A phenylalanine on one helix of our target lies beneath a cluster of binder side chains, both oily and charged. The target is an HTH hxlR-type domain-containing protein from Actinomycetes, and the starting design is a 69-residue minibinder. Every structure and outcome here is a model's prediction, plausible but untested by experiment.

The target: MSGTVGSRSGTIRYVTSDQGFLADCRARLAFDLLAHTWNAVVLWALREGPVRHGELRGRIGGISQKVLTETLRRLEFNGLVDRRAHGGAPPRVEYELTPLGRTLLPAIDAVGAWAFEHGDDVLAAQDRHGHPRGHAATDGSAGAPSPDRPGGRG

The starting binder: SRERERRREIARFAAFAQFMSEAIFRAEGIRAITLDLDGYRFRYEADGDFRNTPETREAMREFRRRAKQ

Computed backbone of the complex, before any changes:
Amino acid sequence: MSGTVGSRSGTIRYVTSDQGFLADCRARLAFDLLAHTWNAVVLWALREGPVRHGELRGRIGGISQKVLTETLRRLEFNGLVDRRAHGGAPPRVEYELTPLGRTLLPAIDAVGAWAFEHGDDVLAAQDRHGHPRGHAATDGSAGAPSPDRPGGRG
Amino acid sequence: SRERERRREIARFAAFAQFMSEAIFRAEGIRAITLDLDGYRFRYEADGDFRNTPETREAMREFRRRAKQ
């Protein structure tokens, strides 16, 4: 199916100018897909196989029927989820990850792994946030006085 | 084992969902999310300290202990 995709199609010039498209468009697309509200939650809920709409709602408390439908439709539009209708009366409809959608699971897991391992460290740093200079760790160049910096606080 | 790896995966996703819950609360105007992850229930609350929810806190501690072993 996609085994003959040429290297020429890897250059997405029709999206933006060449200067920023590779760094911004593709990375932004991946980030937007992962960070957009329920996208990652729904993708993850589908990780073990096809699931009906009602079952997804049961697993994801707080999502409305309308929002779940919209989320699934958007994920389908992006090629990440397939909707499968099985014959019968009434028809049985299930949603499942496409091969492309499944490739996002490791990315979700990587972010989760970082959060699981280091999330408490971030929270601890936030609790120390009464020291803005110390928290702006890599802004050593901003240590030179600027009128609107809290000078003298070290 | 496969069971230990599954628990680690669940724990990592639960941590991910905690991180993402703020965006969902803001976008949807809801105050709570509940995820049923392989029989474990995780609850995230807007403006609430989810660490005040004993079930969630205990589940995360359990997953962290098992994930290290």

That phenylalanine is the target's Phe116, and both binder helices lean on it. The first helix also covers the target's Trp44 and Ile108, while a binder strand pairs with the target's backbone at Arg59 and Gly61. Each variant is built on, and compared with, the best design so far, which we call the template.

We begin with p.Glu22Gln, which is predicted to bind far better. Glu22, in the binder's first helix, has no stable partner, whereas glutamine brushes the target's Gln126. The binder repositions, and its Arg57 gains the target's Leu123 and Asp127. A neutral amide probably suits this acidic neighbourhood better than a carboxylate. This becomes the template.

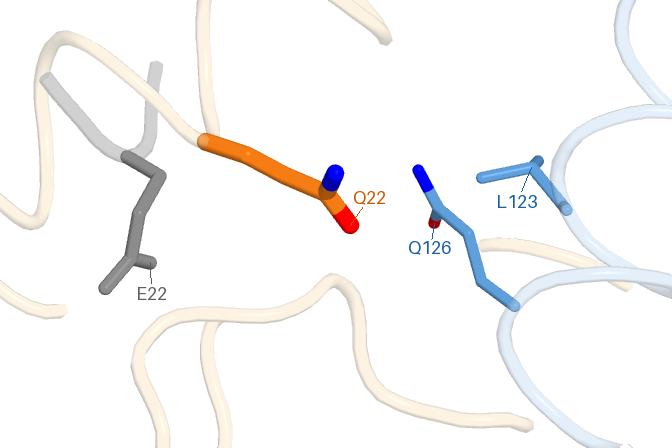
Swap p.Glu22Gln near the target's Leu123 and Gln126, with the old side chain gray, the new one orange and target residues blue. Throughout, dashed lines are the polar contacts of just the one model drawn; the discussion ignores those that don't recur across predictions.

Next, p.Phe13Tyr scores far below the template. The binder's Phe13, also in the first helix, nestles among the target's Val41, Trp44 and Ile108; with tyrosine, the model finds no reliable placement. This nonpolar pocket may have neither room nor a partner for a hydroxyl.

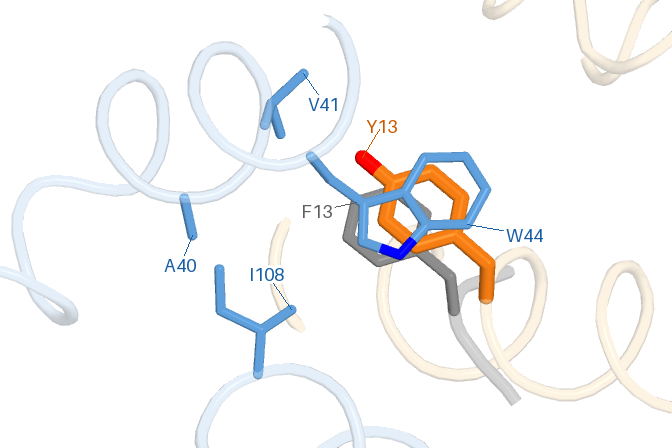
Swap p.Phe13Tyr with the target's Ala40, Val41, Trp44 and Ile108.

The swap p.Glu55Tyr is predicted to be strongly deleterious. Glu55, in the binder's second helix, has no lasting hold on the target, yet replacing it leaves the docking uncertain. The contacts offer no explanation.

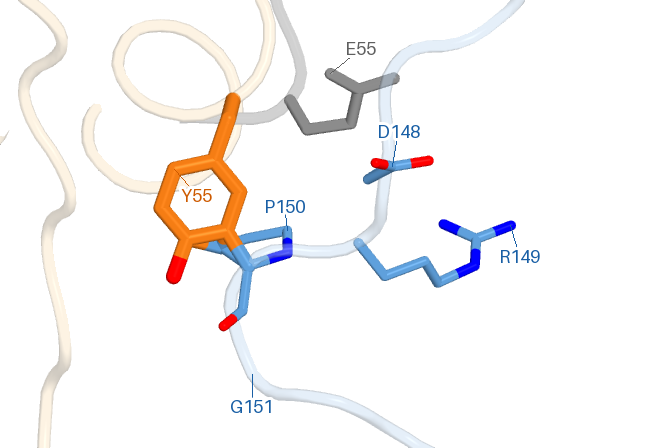
Swap p.Glu55Tyr near target residues Asp148 to Gly151.

With p.Phe19Leu/p.Ala32Thr, the design comes out ahead in the prediction. Leucine in the first helix keeps phenylalanine's contacts with the target's Ala115, Gly119 and Leu123, giving up Val122. Strand position 32 skims the target's Gly61 and Gly62 either way. The binder resettles, bringing its Arg61 against the target's Asp120. Smaller leucine may let the helices seat better, though this variant cannot separate the swaps. Both carry forward.

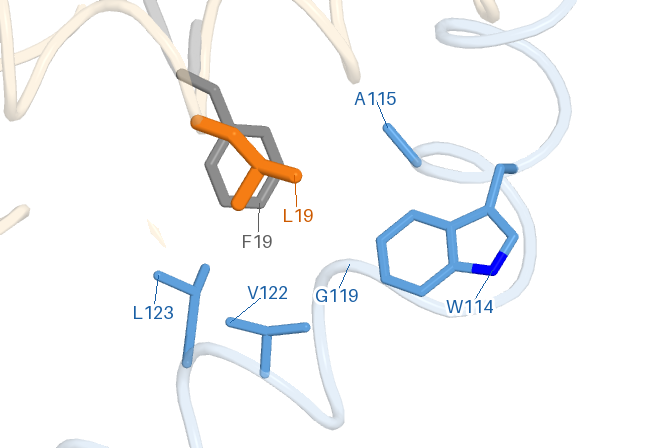
Swap p.Phe19Leu with the target's Ala115, Gly119, Val122 and Leu123.

The variant p.Phe13Lys/p.Ile24Met/p.Leu35Lys is predicted to bind much worse, and cannot be docked with confidence. In the template, Phe13 fills its pocket, Ile24 rests on the target's Thr37 and Trp38, and Leu35 meets the target's Ile60. Burying lysines at oily sites is a likely cost, but the blame cannot be divided.

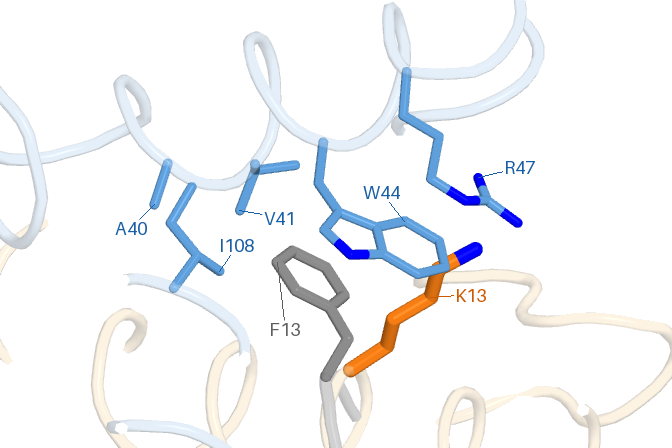
Swap p.Phe13Lys, with the variant laid onto the earlier design's pose, beside the target's Val41, Trp44 and Ile108.

Now p.Pro54Glu, which falls far behind in the prediction. Proline, early in the second helix, touches the target's Gly134; glutamate finds no regular partner. The binder moves, and its Arg57 and Arg61 lose their target contacts. Proline's rigidity may help position this helix.

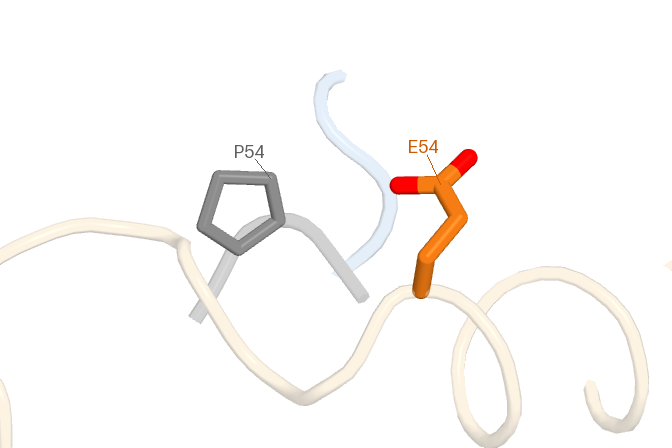
Swap p.Pro54Glu, with the old binder laid onto the new pose.

For p.Asp49Ser, the predicted binding is much worse. Neither side chain at this binder loop position holds the target, but the pose changes. The binder's Arg57 leaves the target's Leu123 and Asp127, and its Glu28 leaves the target's Val67. The effect seems indirect, perhaps through loop shape.

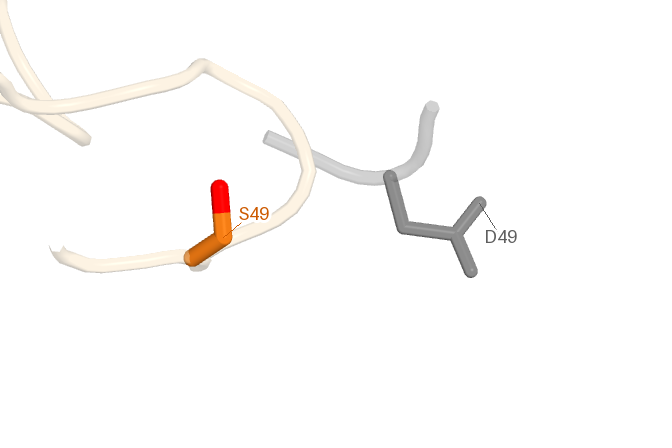
Swap p.Asp49Ser, with the old binder laid onto the new pose.

The pair p.Ala11Val/p.Asp36Gln scores well below the template. Valine in the first helix still meets the target's Phe116, but glutamine in the strand lacks aspartate's backbone hydrogen bond to the target's Arg59. The binder also shifts. Crowding at Phe116 or weaker strand pairing could be responsible.

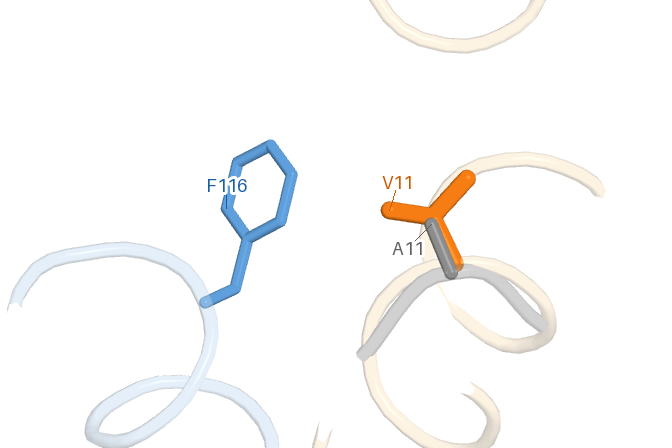
Swap p.Ala11Val with the target's Phe116.

Then p.Met20Leu/p.Asp49Asn/p.Lys68Arg is predicted to be beneficial. Methionine in the first helix only grazes the target's Thr37, while leucine also reaches lightly to Ala40 and Val41. Asn49 brings the loop just within reach of the target's Pro132. Arg68, ending the second helix, stays on the target's Phe116 and adds a salt bridge to Glu117. Any of these might help, and all enter the template.

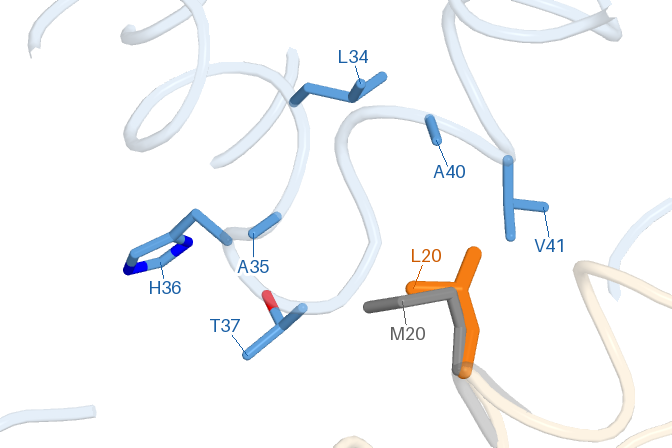
Swap p.Met20Leu with the target's Thr37, Ala40 and Val41.

The swap p.Ala11Glu comes out far behind in the prediction. Glutamate touches the target's Phe116 as alanine does, but the binder's Arg57 and Arg61 lose their salt bridges to the target's Asp127 and Asp120. A new bridge from binder Arg6 to target Glu48 does not compensate. Together with the valine variant, this suggests position 11 needs to stay small.

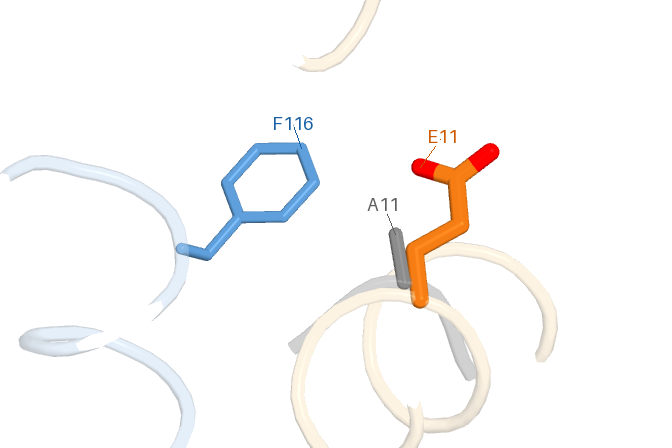
Swap p.Ala11Glu with the target's Phe116.

With p.Phe13Ile, the binder is predicted to bind worse. Phenylalanine spans the target's Ala40, Val41, Trp44 and Ile108, while isoleucine retains only Trp44. Being hydrophobic is apparently not enough, and the pocket seems to need the ring's reach.

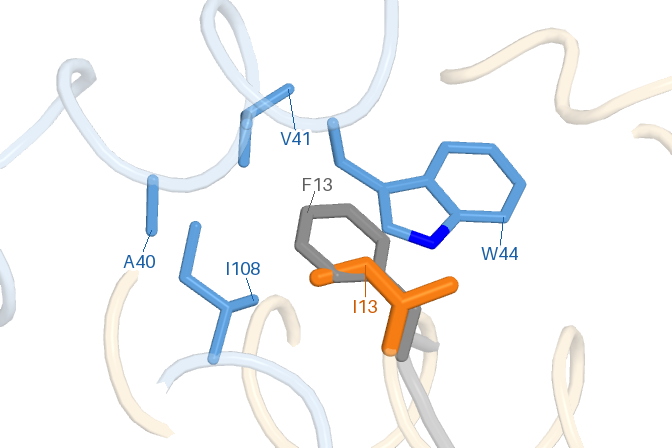
Swap p.Phe13Ile with the target's Ala40, Val41, Trp44 and Ile108.

Next, p.Asp36Glu is predicted to be highly deleterious. Glutamate preserves the backbone bond to the target's Arg59 and even lies against that residue, while the binder's Arg61 loses its bridge to the target's Asp120. The local contacts do not account for so large a drop.

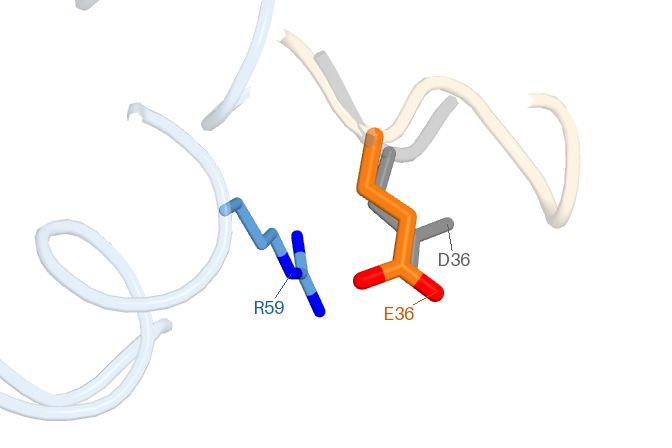
Swap p.Asp36Glu with the target's Arg59.

The reversion p.Thr32Ala is predicted to be neutral. Both side chains merely skim the target's Gly61 and Gly62. This points to Leu19 as the likelier source of the earlier paired gain. The template keeps threonine.

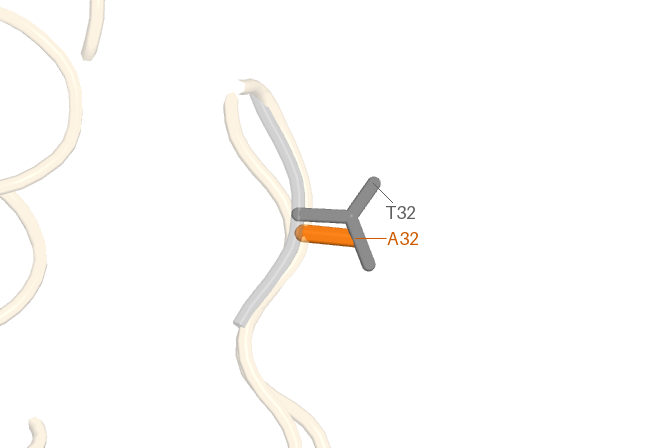
Swap p.Thr32Ala on the binder.

The variant p.Glu9Met/p.Gln18Trp/p.Leu19Met scores far below the template. Along the first helix, Met9 adds a faint touch on the target's Asp109, and Trp18 meets the target's Leu123 as glutamine does. Met19, however, loses Leu123 and only brushes the target's Ala115. The binder shifts, breaking the salt bridges of its Arg57 and Arg61. Poorer packing at 19 or added bulk at 18 may contribute.

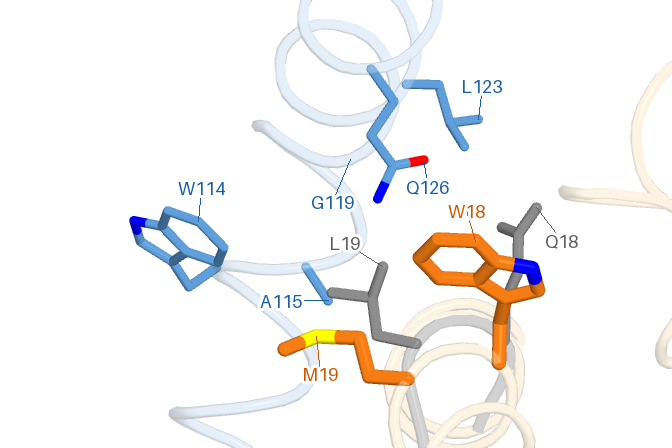
Swaps p.Gln18Trp/p.Leu19Met with the target's Ala115, Gly119, Leu123 and Gln126.

For p.Asn52Arg, the prediction is much worse binding. Either loop residue makes only glancing contact with the target's Leu123. Yet the binder moves, its Leu19 leaving the target's Ala115 and its Arg57 leaving Leu123 and Asp127. The new arginine may crowd or repel Arg57.

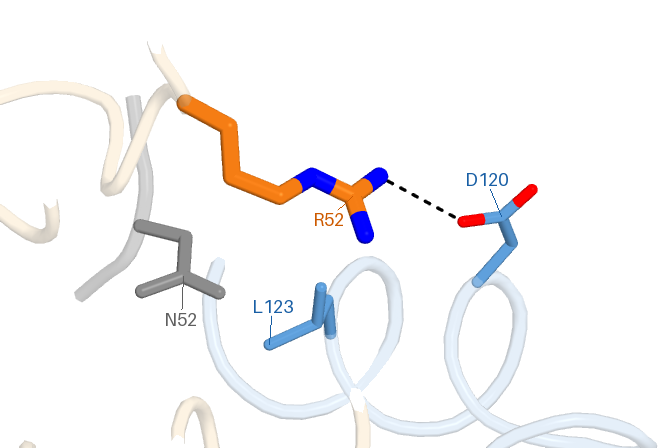
Swap p.Asn52Arg, with the old binder laid onto the new pose, near the target's Asp120 and Leu123.

The combination p.Phe13His/p.Glu28Ser/p.Thr32Met lands far behind in the prediction. Histidine keeps only the target's Trp44 from the pocket. Serine, in the first helix, gives up glutamate's contacts with the target's Trp38 and Val67, while Met32 touches as lightly as threonine. The binder also shifts. A smaller, more polar ring plausibly fills the pocket poorly, but the swaps are not separated.

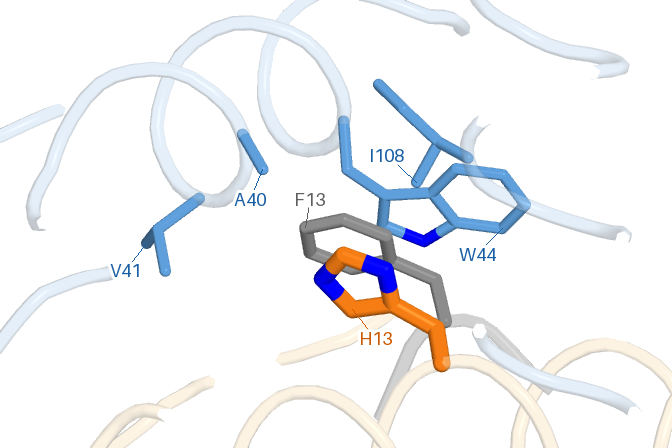
Swap p.Phe13His with the target's Ala40, Val41, Trp44 and Ile108.

Then p.Gln22Trp/p.Arg68Lys is predicted to bind far worse. Gln22 by now hydrogen-bonds to the target's Gln126, and tryptophan makes no lasting contact in its place. Lys68 retains arginine's contact with the target's Phe116 and bridge to Glu117. Suspicion therefore falls on position 22, without proof.

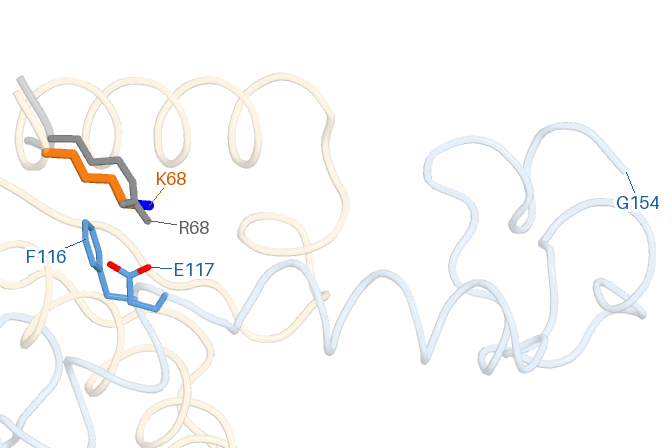
Swap p.Arg68Lys with the target's Phe116 and Glu117.

The variant p.Glu9Lys/p.Arg12Val/p.Thr34Gln is predicted to be strongly deleterious. Valine in the first helix keeps arginine's contacts with the target's Gly112, Ala113 and Phe116, but cannot bridge to Asp109, which Lys9 only grazes. Gln34 preserves the backbone bond to the target's Gly61. The binder's Asp38 also loses its bridge to the target's Arg47. These lost charge pairs may explain the drop.

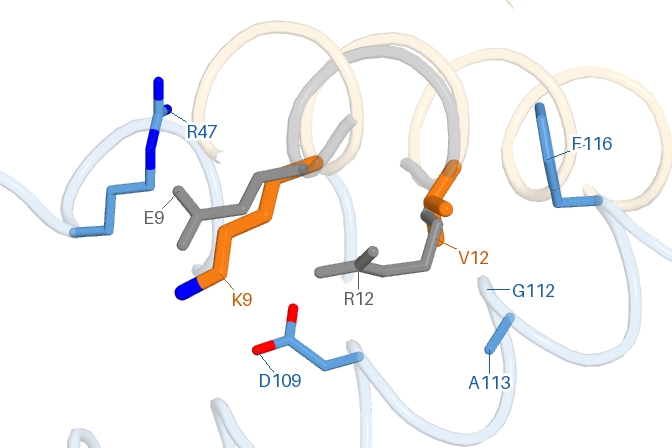
Swaps p.Glu9Lys/p.Arg12Val with the target's Arg47, Asp109, Gly112, Ala113 and Phe116.

Now p.Ile10Trp, which scores far below the template. Both side chains, in the first helix, lie on the target's Trp44, but with tryptophan the binder moves. Its Leu37, Arg61 and Ala67 lose their respective links to the target's Trp44, Asp120 and Phe116. The large ring probably wedges the partners apart.

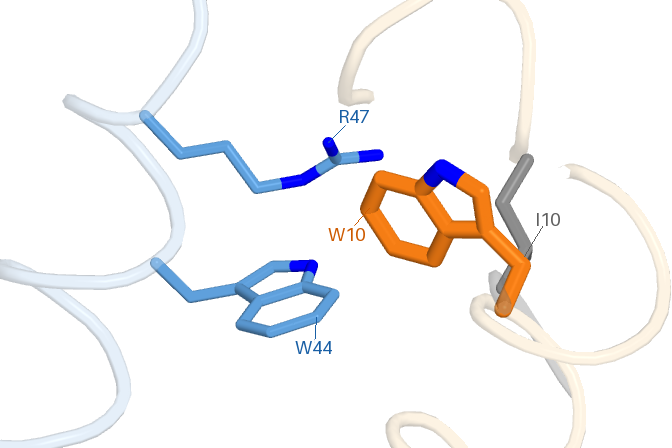
Swap p.Ile10Trp with the target's Trp44 and Arg47.

The best design overall carries p.Phe19Leu/p.Met20Leu/p.Glu22Gln/p.Ala32Thr/p.Asp49Asn/p.Lys68Arg. It is predicted to bind far better than the start, with a confidently modelled interface.

Its sequence: SRERERRREIARFAAFAQLLSQAIFRAEGIRTITLDLDGYRFRYEADGNFRNTPETREAMREFRRRARQ

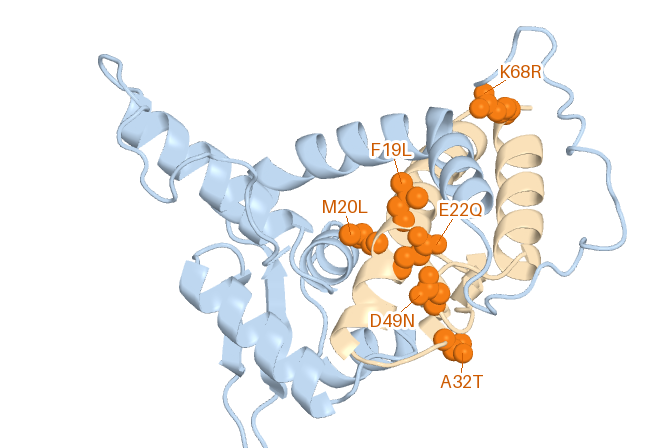
The whole final complex, with the target pale blue, the binder pale orange and side chains that differ from the start as orange spheres.

So what does this target want? The predictions favor a closely fitted nonpolar core: binder Phe13 in the pocket beside the target's Trp44, moderate-sized Ile10 on that tryptophan, small Ala11 against the target's Phe116, and Leu19 across its Ala115 and Leu123. They favor a neutral glutamine at binder position 22, facing the target's Gln126. The binder's strand stays paired with the target's Arg59 and Gly61, with aspartate preferred at 36.

Around that core, the favored design sets positive side chains against the target's acids: binder Arg12 with Asp109, Arg57 with Asp127, Arg61 with Asp120, and Arg68 with Glu117. Lost contacts at Arg57 and Arg61 recur among the poorer variants. The predictions argue against polar or smaller replacements for Phe13, extra bulk at 10 or 11, and casual changes to the binder's Asn52, Pro54 and Glu55, where even residues that hardly meet the target appear to matter.